The target is 2,4-dihydroxyhept-2-ene-1,7-dioic acid aldolase from Gammaproteobacteria.

Target sequence: MADCSAVIATSNGLGYLKKLCIHFAQKVEADWQDHSGYVQFAMGRCELSATDGQLAVRCRADNDHDLQLVADTVKSHFDRFAVRDRLVLHWD

Starting antibody Fv, numbered sequentially along each chain: VH: QVQLVQSGAEVKKPGSSVKVSCKASGGNFSEDLIHWVRQAPGQGLEWIGRILTLIDKANYNQKFKGRATITADKSTSTAYMELSSLRSEDTAVYYCARMVFIGPDIEIYWGQGTLVTVSS VL: QIQLTQSPSSLSASVGDRVTITCSASSSVDFVYWYQQKPGKAPKAWIYYTDRLESGVPSRFSGSGSGTDYTLTISSLQPEDFATYYCQQLFTKTSTFGGGTKVEIK

Predicted starting complex, target first:
Amino acid sequence: MADCSAVIATSNGLGYLKKLCIHFAQKVEADWQDHSGYVQFAMGRCELSATDGQLAVRCRADNDHDLQLVADTVKSHFDRFAVRDRLVLHWD
Amino acid sequence: QVQLVQSGAEVKKPGSSVKVSCKASGGNFSEDLIHWVRQAPGQGLEWIGRILTLIDKANYNQKFKGRATITADKSTSTAYMELSSLRSEDTAVYYCARMVFIGPDIEIYWGQGTLVTVSS
Amino acid sequence: QIQLTQSPSSLSASVGDRVTITCSASSSVDFVYWYQQKPGKAPKAWIYYTDRLESGVPSRFSGSGSGTDYTLTISSLQPEDFATYYCQQLFTKTSTFGGGTKVEIK
């Protein structure tokens, strides 16, 4: 089991969480409730939580290759959604 | 070339059912989202429901829950919408719409529409 | 369930005019889609994710907005832009459409 995580400083963490979950729910099993969300990809899983001033993102997969696929997909979508706030997701 | 071809127009009596088909070509049907939308004469668009073909999961507008059934057959790349207990106010053009994903971008294709007329 | 209210419901404008159509949500949404529909035709996807033009959509069209308020703008109206425009929002499992805005050329 491989994993990676990121924390993004933003006052719009819940907004980004919802956008990611709503987008991916059009492809795979994904949902959000309150301040938490998830995306179940075929090769792994991403979990999101929004708290005061931040968005936390955690990806996991069975191996490093699949983890890289999940992580890259989540990053590319976040970065595209967050262009106007000039935010970029950086994995820890 | 992505295309959606719907089944032909139908005339139905009140109380009966109709099943409209939507055959997709091009792209990868098993990874697509199919919406069903209707439009009564002179009216706007009304969302009926959708099916996520990858996991065979359908969700419905509460207005149609209990009457509408949305299914997909991956082997024929065909989605179906069945509406039961038809009433005259169900007279409308029924559309399928296919969302095809290209990374974070989407393309949306609409079928030509299927007129369902409910009259005695 | 979120209601989408489009305004105006119809408008008449001259070729070359700047036209703005609004889509207001009853509570905050994250982005909207826009569709163009001409009489007797299926709708066409026009703008997705609030501000991204579909392939083939003229650059005179633009979309913007956030939260509860979204707009579609035509910078210089052309005769071929006569149509009804619909906004749509998506939740993870459900969707709604606005009531539509009919654009007529004077």

All structures and binding effects here are model predictions, so experiments might show something different.

## Mutant 1

The binder with F to W at heavy-chain position 101 and T to V at light-chain position 92 is predicted to bind about as avidly as the starting design. W101 keeps the packing against target H23, Q26 and K27 and adds a hydrogen bond to H23. V92 still touches target I22, A25 and D31 but lacks the hydroxyl to bond with D31. Gain and loss may cancel, and neither mutation is kept.

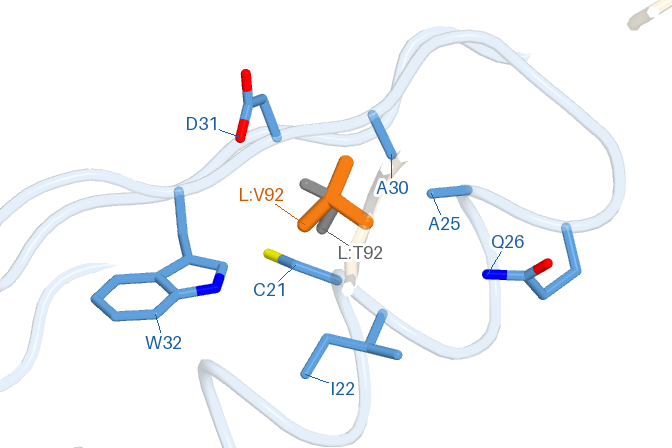
T to V at light-chain position 92 near target I22, A25 and D31, with the old side chain gray, the new one orange and target residues blue. Here and below, any dashes link polar atoms that lie close in one sampled model; the text counts only contacts that most of the models share.

## Mutant 2

Predicted binding verdict for D to W at light-chain position 51: worsened. The aspartate forms a salt bridge with target R84, whereas the bulky, neutral tryptophan has no reliably modelled position. Losing the charge pair probably explains the drop, and D51 stays.

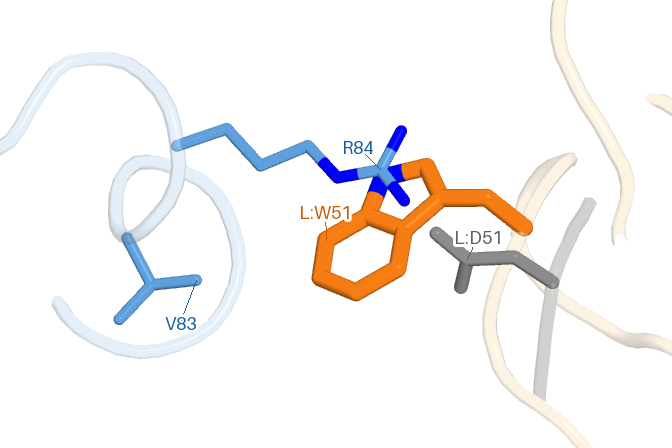
D to W at light-chain position 51, near target V83 and R84.

## Mutant 3

D to E at light-chain position 30 is expected to give a better binder than the starting design. Glutamate keeps a negative charge beside target K18 and K19, and its extra methylene plausibly helps by extending the packing to I22. Heavy-chain R50 also gains a hydrogen bond to target Q26. This becomes the best design so far.

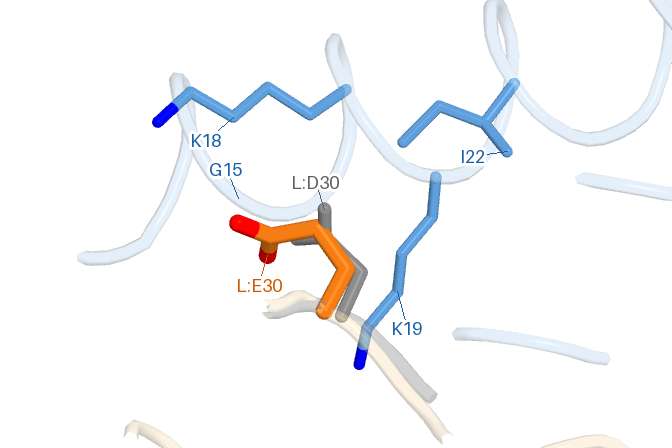
D to E at light-chain position 30, near target K18, K19 and I22.

## Mutant 4

With E to T at heavy-chain position 31, the binder is predicted to hold the target about as tightly as the best design so far. Either side chain only grazes target K27 here, so there seems little to gain or lose. E31 stays.

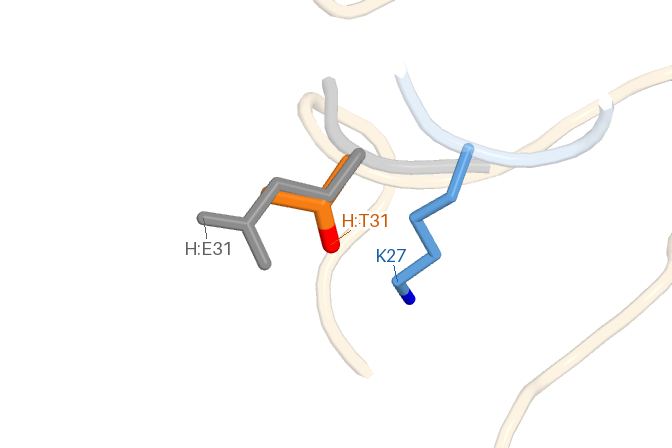
E to T at heavy-chain position 31, near target K27.

## Mutant 5

For L to H at heavy-chain position 33, the computed binding verdict is steady. Histidine preserves leucine's packing against target Q26 and adds a hydrogen bond to its backbone, while heavy-chain I106 gains contact with target H23. The cost of burying a polar ring may offset these gains. The mutation is set aside.

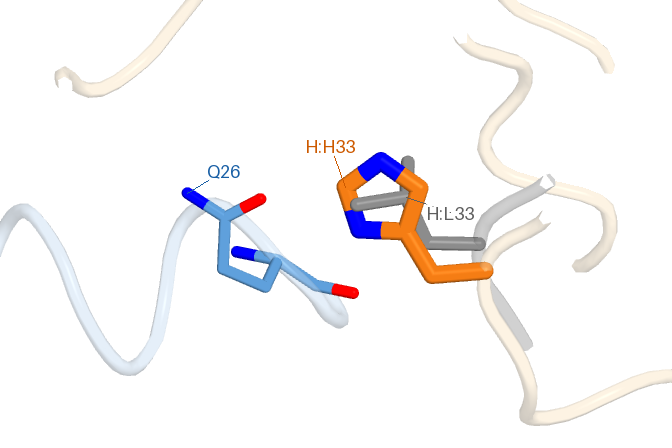
L to H at heavy-chain position 33, near target Q26.

## Mutant 6

F to P at light-chain position 91 likely makes a better binder than the best design so far, according to the prediction. Phenylalanine's backbone hydrogen bond to target Q26 disappears, and proline only brushes target I22.

The benefit may come from rearrangement, since proline restricts loop shape. Heavy-chain L52 and I55 now pack against target Q26 and E29, respectively, and light-chain Y33 replaces heavy-chain R50 as a hydrogen-bond partner of Q26. Light-chain R52 loses a bond to the backbone of target R80. P91 is carried forward.

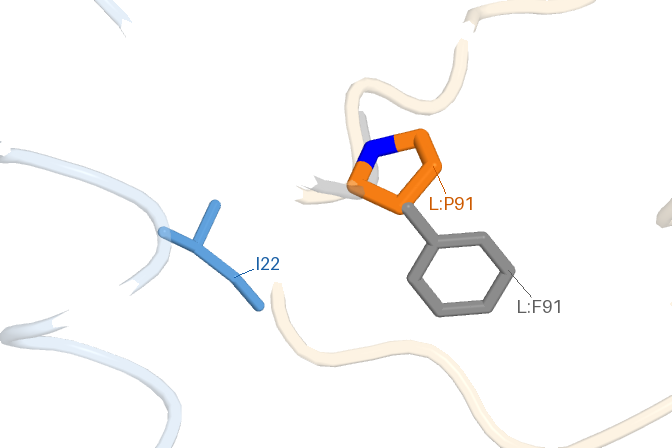
F to P at light-chain position 91, near target I22.

## Mutant 7

The binder with R to K at light-chain position 52 and T to I at light-chain position 92 is expected to bind less avidly than the best design so far. Lysine leaves a positive charge beside target R80. Isoleucine extends the packing to target C21 and W32 but gives up the hydrogen bond to D31. Hydrogen bonds from heavy-chain R50 to the target A25 backbone and from light-chain Y33 to target Q26 also vanish. The polar losses may outweigh the added packing, though neither mutation can be blamed alone. Both are dropped.

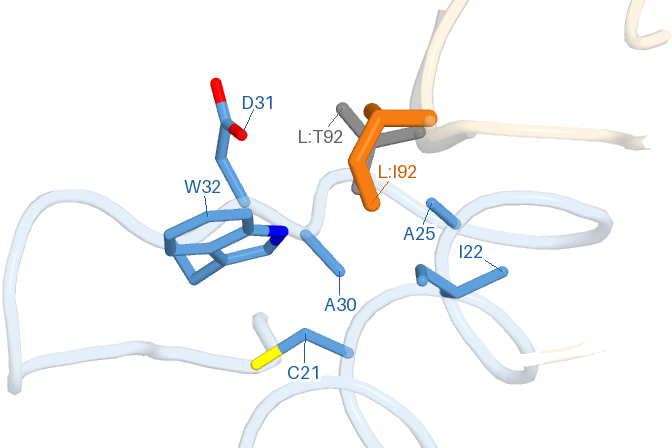
T to I at light-chain position 92, near target C21, I22, A25, D31 and W32.

## Mutant 8

Predicted binding verdict for L to S at heavy-chain position 33 with P to G at light-chain position 91: improved. Serine trades leucine's packing on target Q26 for a hydrogen bond to that residue's backbone. Where proline only skimmed target I22, glycine bonds to Q26 through its own backbone. Heavy-chain R50 regains its bond to Q26 as light-chain Y33 lets go. Smaller residues may let polar groups settle around this glutamine, but their separate contributions are unknown. Both are kept.

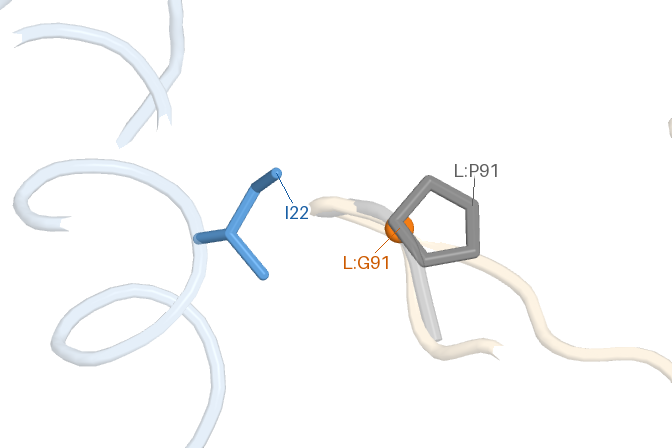
P to G at light-chain position 91, near target I22.

## Mutant 9

L to T at heavy-chain position 52 gives a binder modelled as on par with the best design so far. Threonine retains contact with target Q26 and K27, loses V28 and bonds to the A25 backbone. Target Q26 switches hydrogen-bond partners from heavy-chain R50 and light-chain G91 to heavy-chain S33 and H35. This looks like an even exchange, and L52 stays.

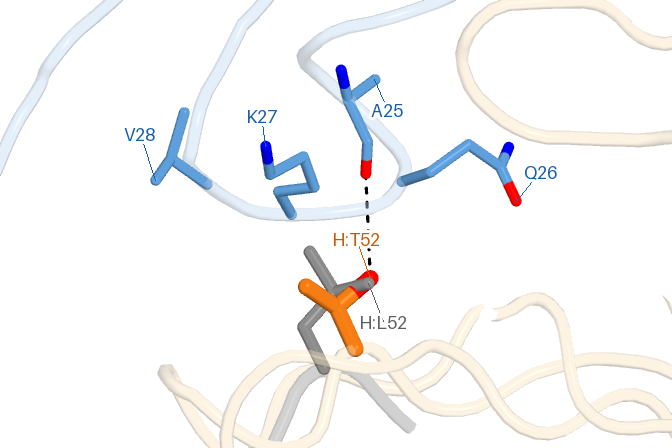
L to T at heavy-chain position 52, near target A25, Q26, K27 and V28.

## Mutant 10

With L to Y at heavy-chain position 54 and F to I at light-chain position 31, the binder is predicted to bind about as avidly as the best design so far. Tyrosine rests against target V28 and A42, where leucine hardly reached the surface. Isoleucine keeps phenylalanine's contact with target I22 but loses K19. The packing changes may balance, and neither mutation is kept.

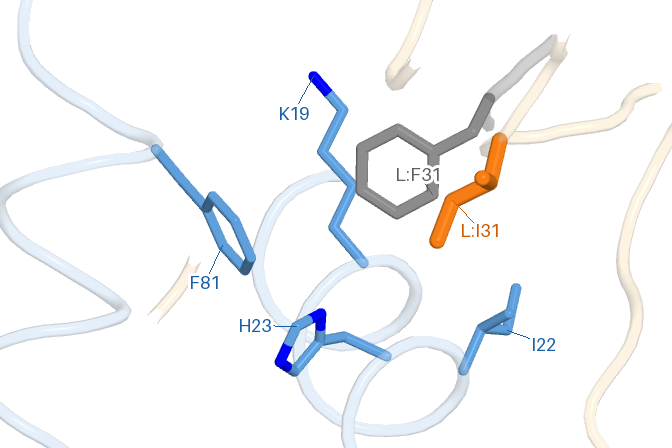
F to I at light-chain position 31, near target K19, I22, H23 and F81.

## Mutant 11

For F to L at light-chain position 31, computed binding holds steady. Leucine covers target K19 and I22, as phenylalanine does, and also meets H23, while heavy-chain E31 and L54 gain contact with target K27. The aromatic ring appears dispensable, but the best design so far is unchanged.

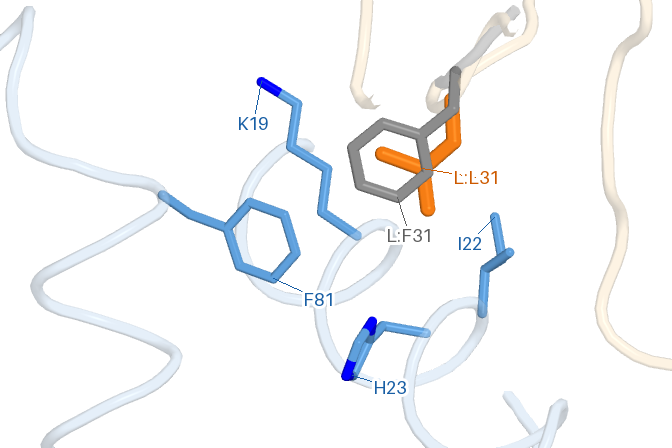
F to L at light-chain position 31, near target K19, I22, H23 and F81.

## Mutant 12

F to L at light-chain position 31 with Y to H at light-chain position 33 is expected to make a better binder than the best design so far. Leucine keeps the packing on target K19 and I22, and neither tyrosine nor histidine at position 33 touches the target consistently. Elsewhere, heavy-chain E31 gains packing on target K27, and light-chain Y49 and R52 on target H23 and R80, respectively.

Because the leucine alone is neutral, the comparison points to the histidine, at least alongside L31. Its own contacts do not explain the gain, which may be indirect. Both mutations are carried forward.

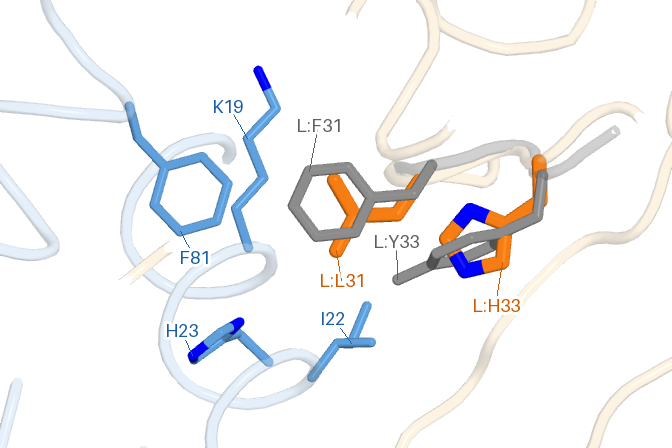
F to L at light-chain position 31 and Y to H at light-chain position 33, shown with target K19, I22, H23 and F81.

## Mutant 13

The binder with G to T at heavy-chain position 103 is predicted to bind about as strongly as the best design so far. Glycine's backbone hydrogen bond to target H77 gives way to threonine packing against the same residue, apparently a fair trade. G103 stays.

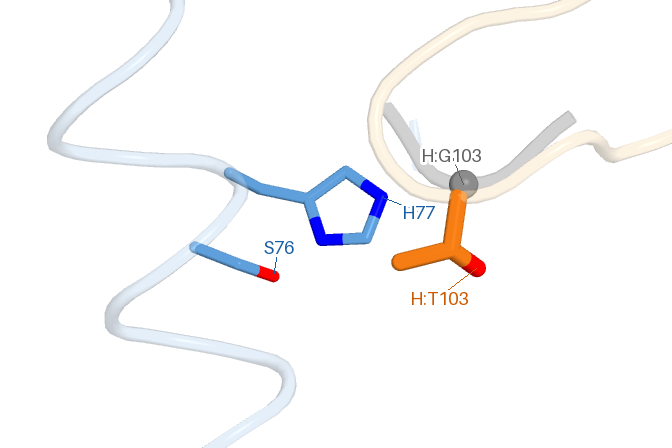
G to T at heavy-chain position 103, near target S76 and H77.

## Mutant 14

Modelled binding verdict for Y to L at light-chain position 49: worsened. Tyrosine lies against target H23 and F81 and hydrogen-bonds to H23, while leucine keeps only the F81 contact. Heavy-chain I106 picks up packing on H23, but this seemingly cannot replace the ring and its hydroxyl. Y49 stays.

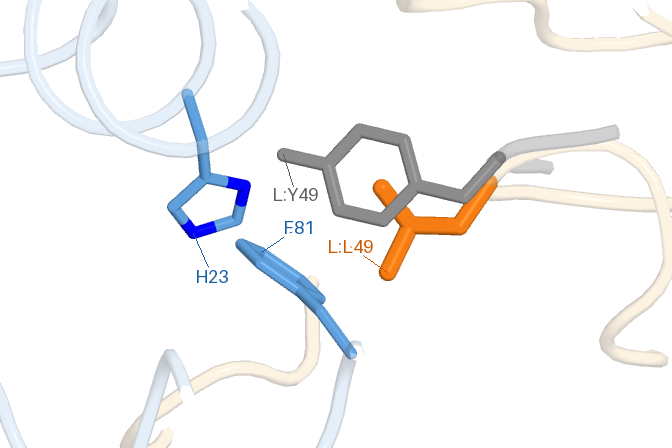
Y to L at light-chain position 49, near target H23 and F81.

## Mutant 15

E to Y at light-chain position 30 with R to F at light-chain position 52 is expected to give a poorer binder than the best design so far. Tyrosine keeps contact with target K18 and I22 and bonds to K18, but removes a negative charge near the target's lysines. Phenylalanine still touches target R80, without arginine's like charge. Packing is lost between heavy-chain E31 and target K27, and between light-chain Y49 and target H23. These losses or the missing acid may be responsible, but the mutations are not tested separately. Neither is kept.

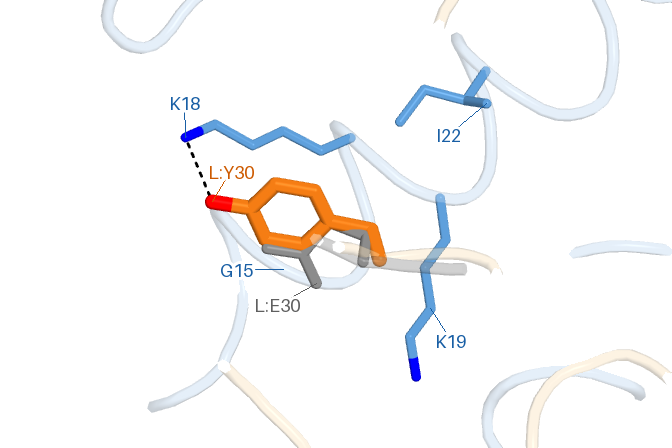
E to Y at light-chain position 30, near target G15, K18, K19 and I22.

## What the target wants

The best design overall is mutant 12: VH: QVQLVQSGAEVKKPGSSVKVSCKASGGNFSEDSIHWVRQAPGQGLEWIGRILTLIDKANYNQKFKGRATITADKSTSTAYMELSSLRSEDTAVYYCARMVFIGPDIEIYWGQGTLVTVSS VL: QIQLTQSPSSLSASVGDRVTITCSASSSVELVHWYQQKPGKAPKAWIYYTDRLESGVPSRFSGSGSGTDYTLTISSLQPEDFATYYCQQLGTKTSTFGGGTKVEIK

It is predicted to bind far better than the starting design, from which it differs by heavy-chain S33 and light-chain E30, L31, H33 and G91. Its interface is modelled with confidence.

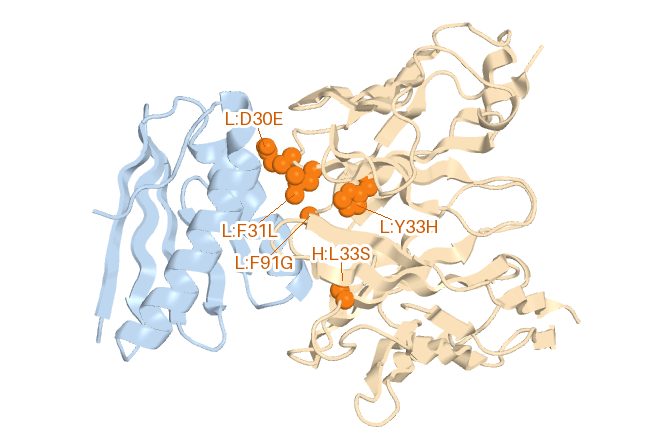
The whole final complex, with the target pale blue, the binder pale orange and side chains that differ from the start as orange spheres.

The predictions favor a binder that surrounds the target helix running from K18 to K27. Target Q26 takes hydrogen bonds from heavy-chain R50 and the light-chain G91 backbone, amid packing from heavy-chain L52, M99 and F101 and light-chain L90. Small residues at heavy-chain 33 and light-chain 91 are favored as a pair. Beside target K18, K19 and I22, light-chain 30 does best as glutamate, while light-chain 31 accepts either phenylalanine or leucine. With that leucine, histidine is favored over tyrosine at light-chain 33.

Around this core, the predictions favor tyrosine at light-chain 49 for target H23 and F81, and aspartate at light-chain 51 for target R84. The best design also keeps salt bridges from heavy-chain K57, heavy-chain D105 and light-chain K93 to target E29, R80 and D31, respectively, though no mutant tests them.

The models argue against removing the acid at light-chain 51 or the phenol at light-chain 49. More tentatively, since the evidence comes from paired mutations, they favor keeping the acid at light-chain 30 and the hydroxyl at light-chain 92. Extra bulk or a new hydrogen bond often brings no predicted gain, so each mutation is best judged together with the contacts it shifts elsewhere.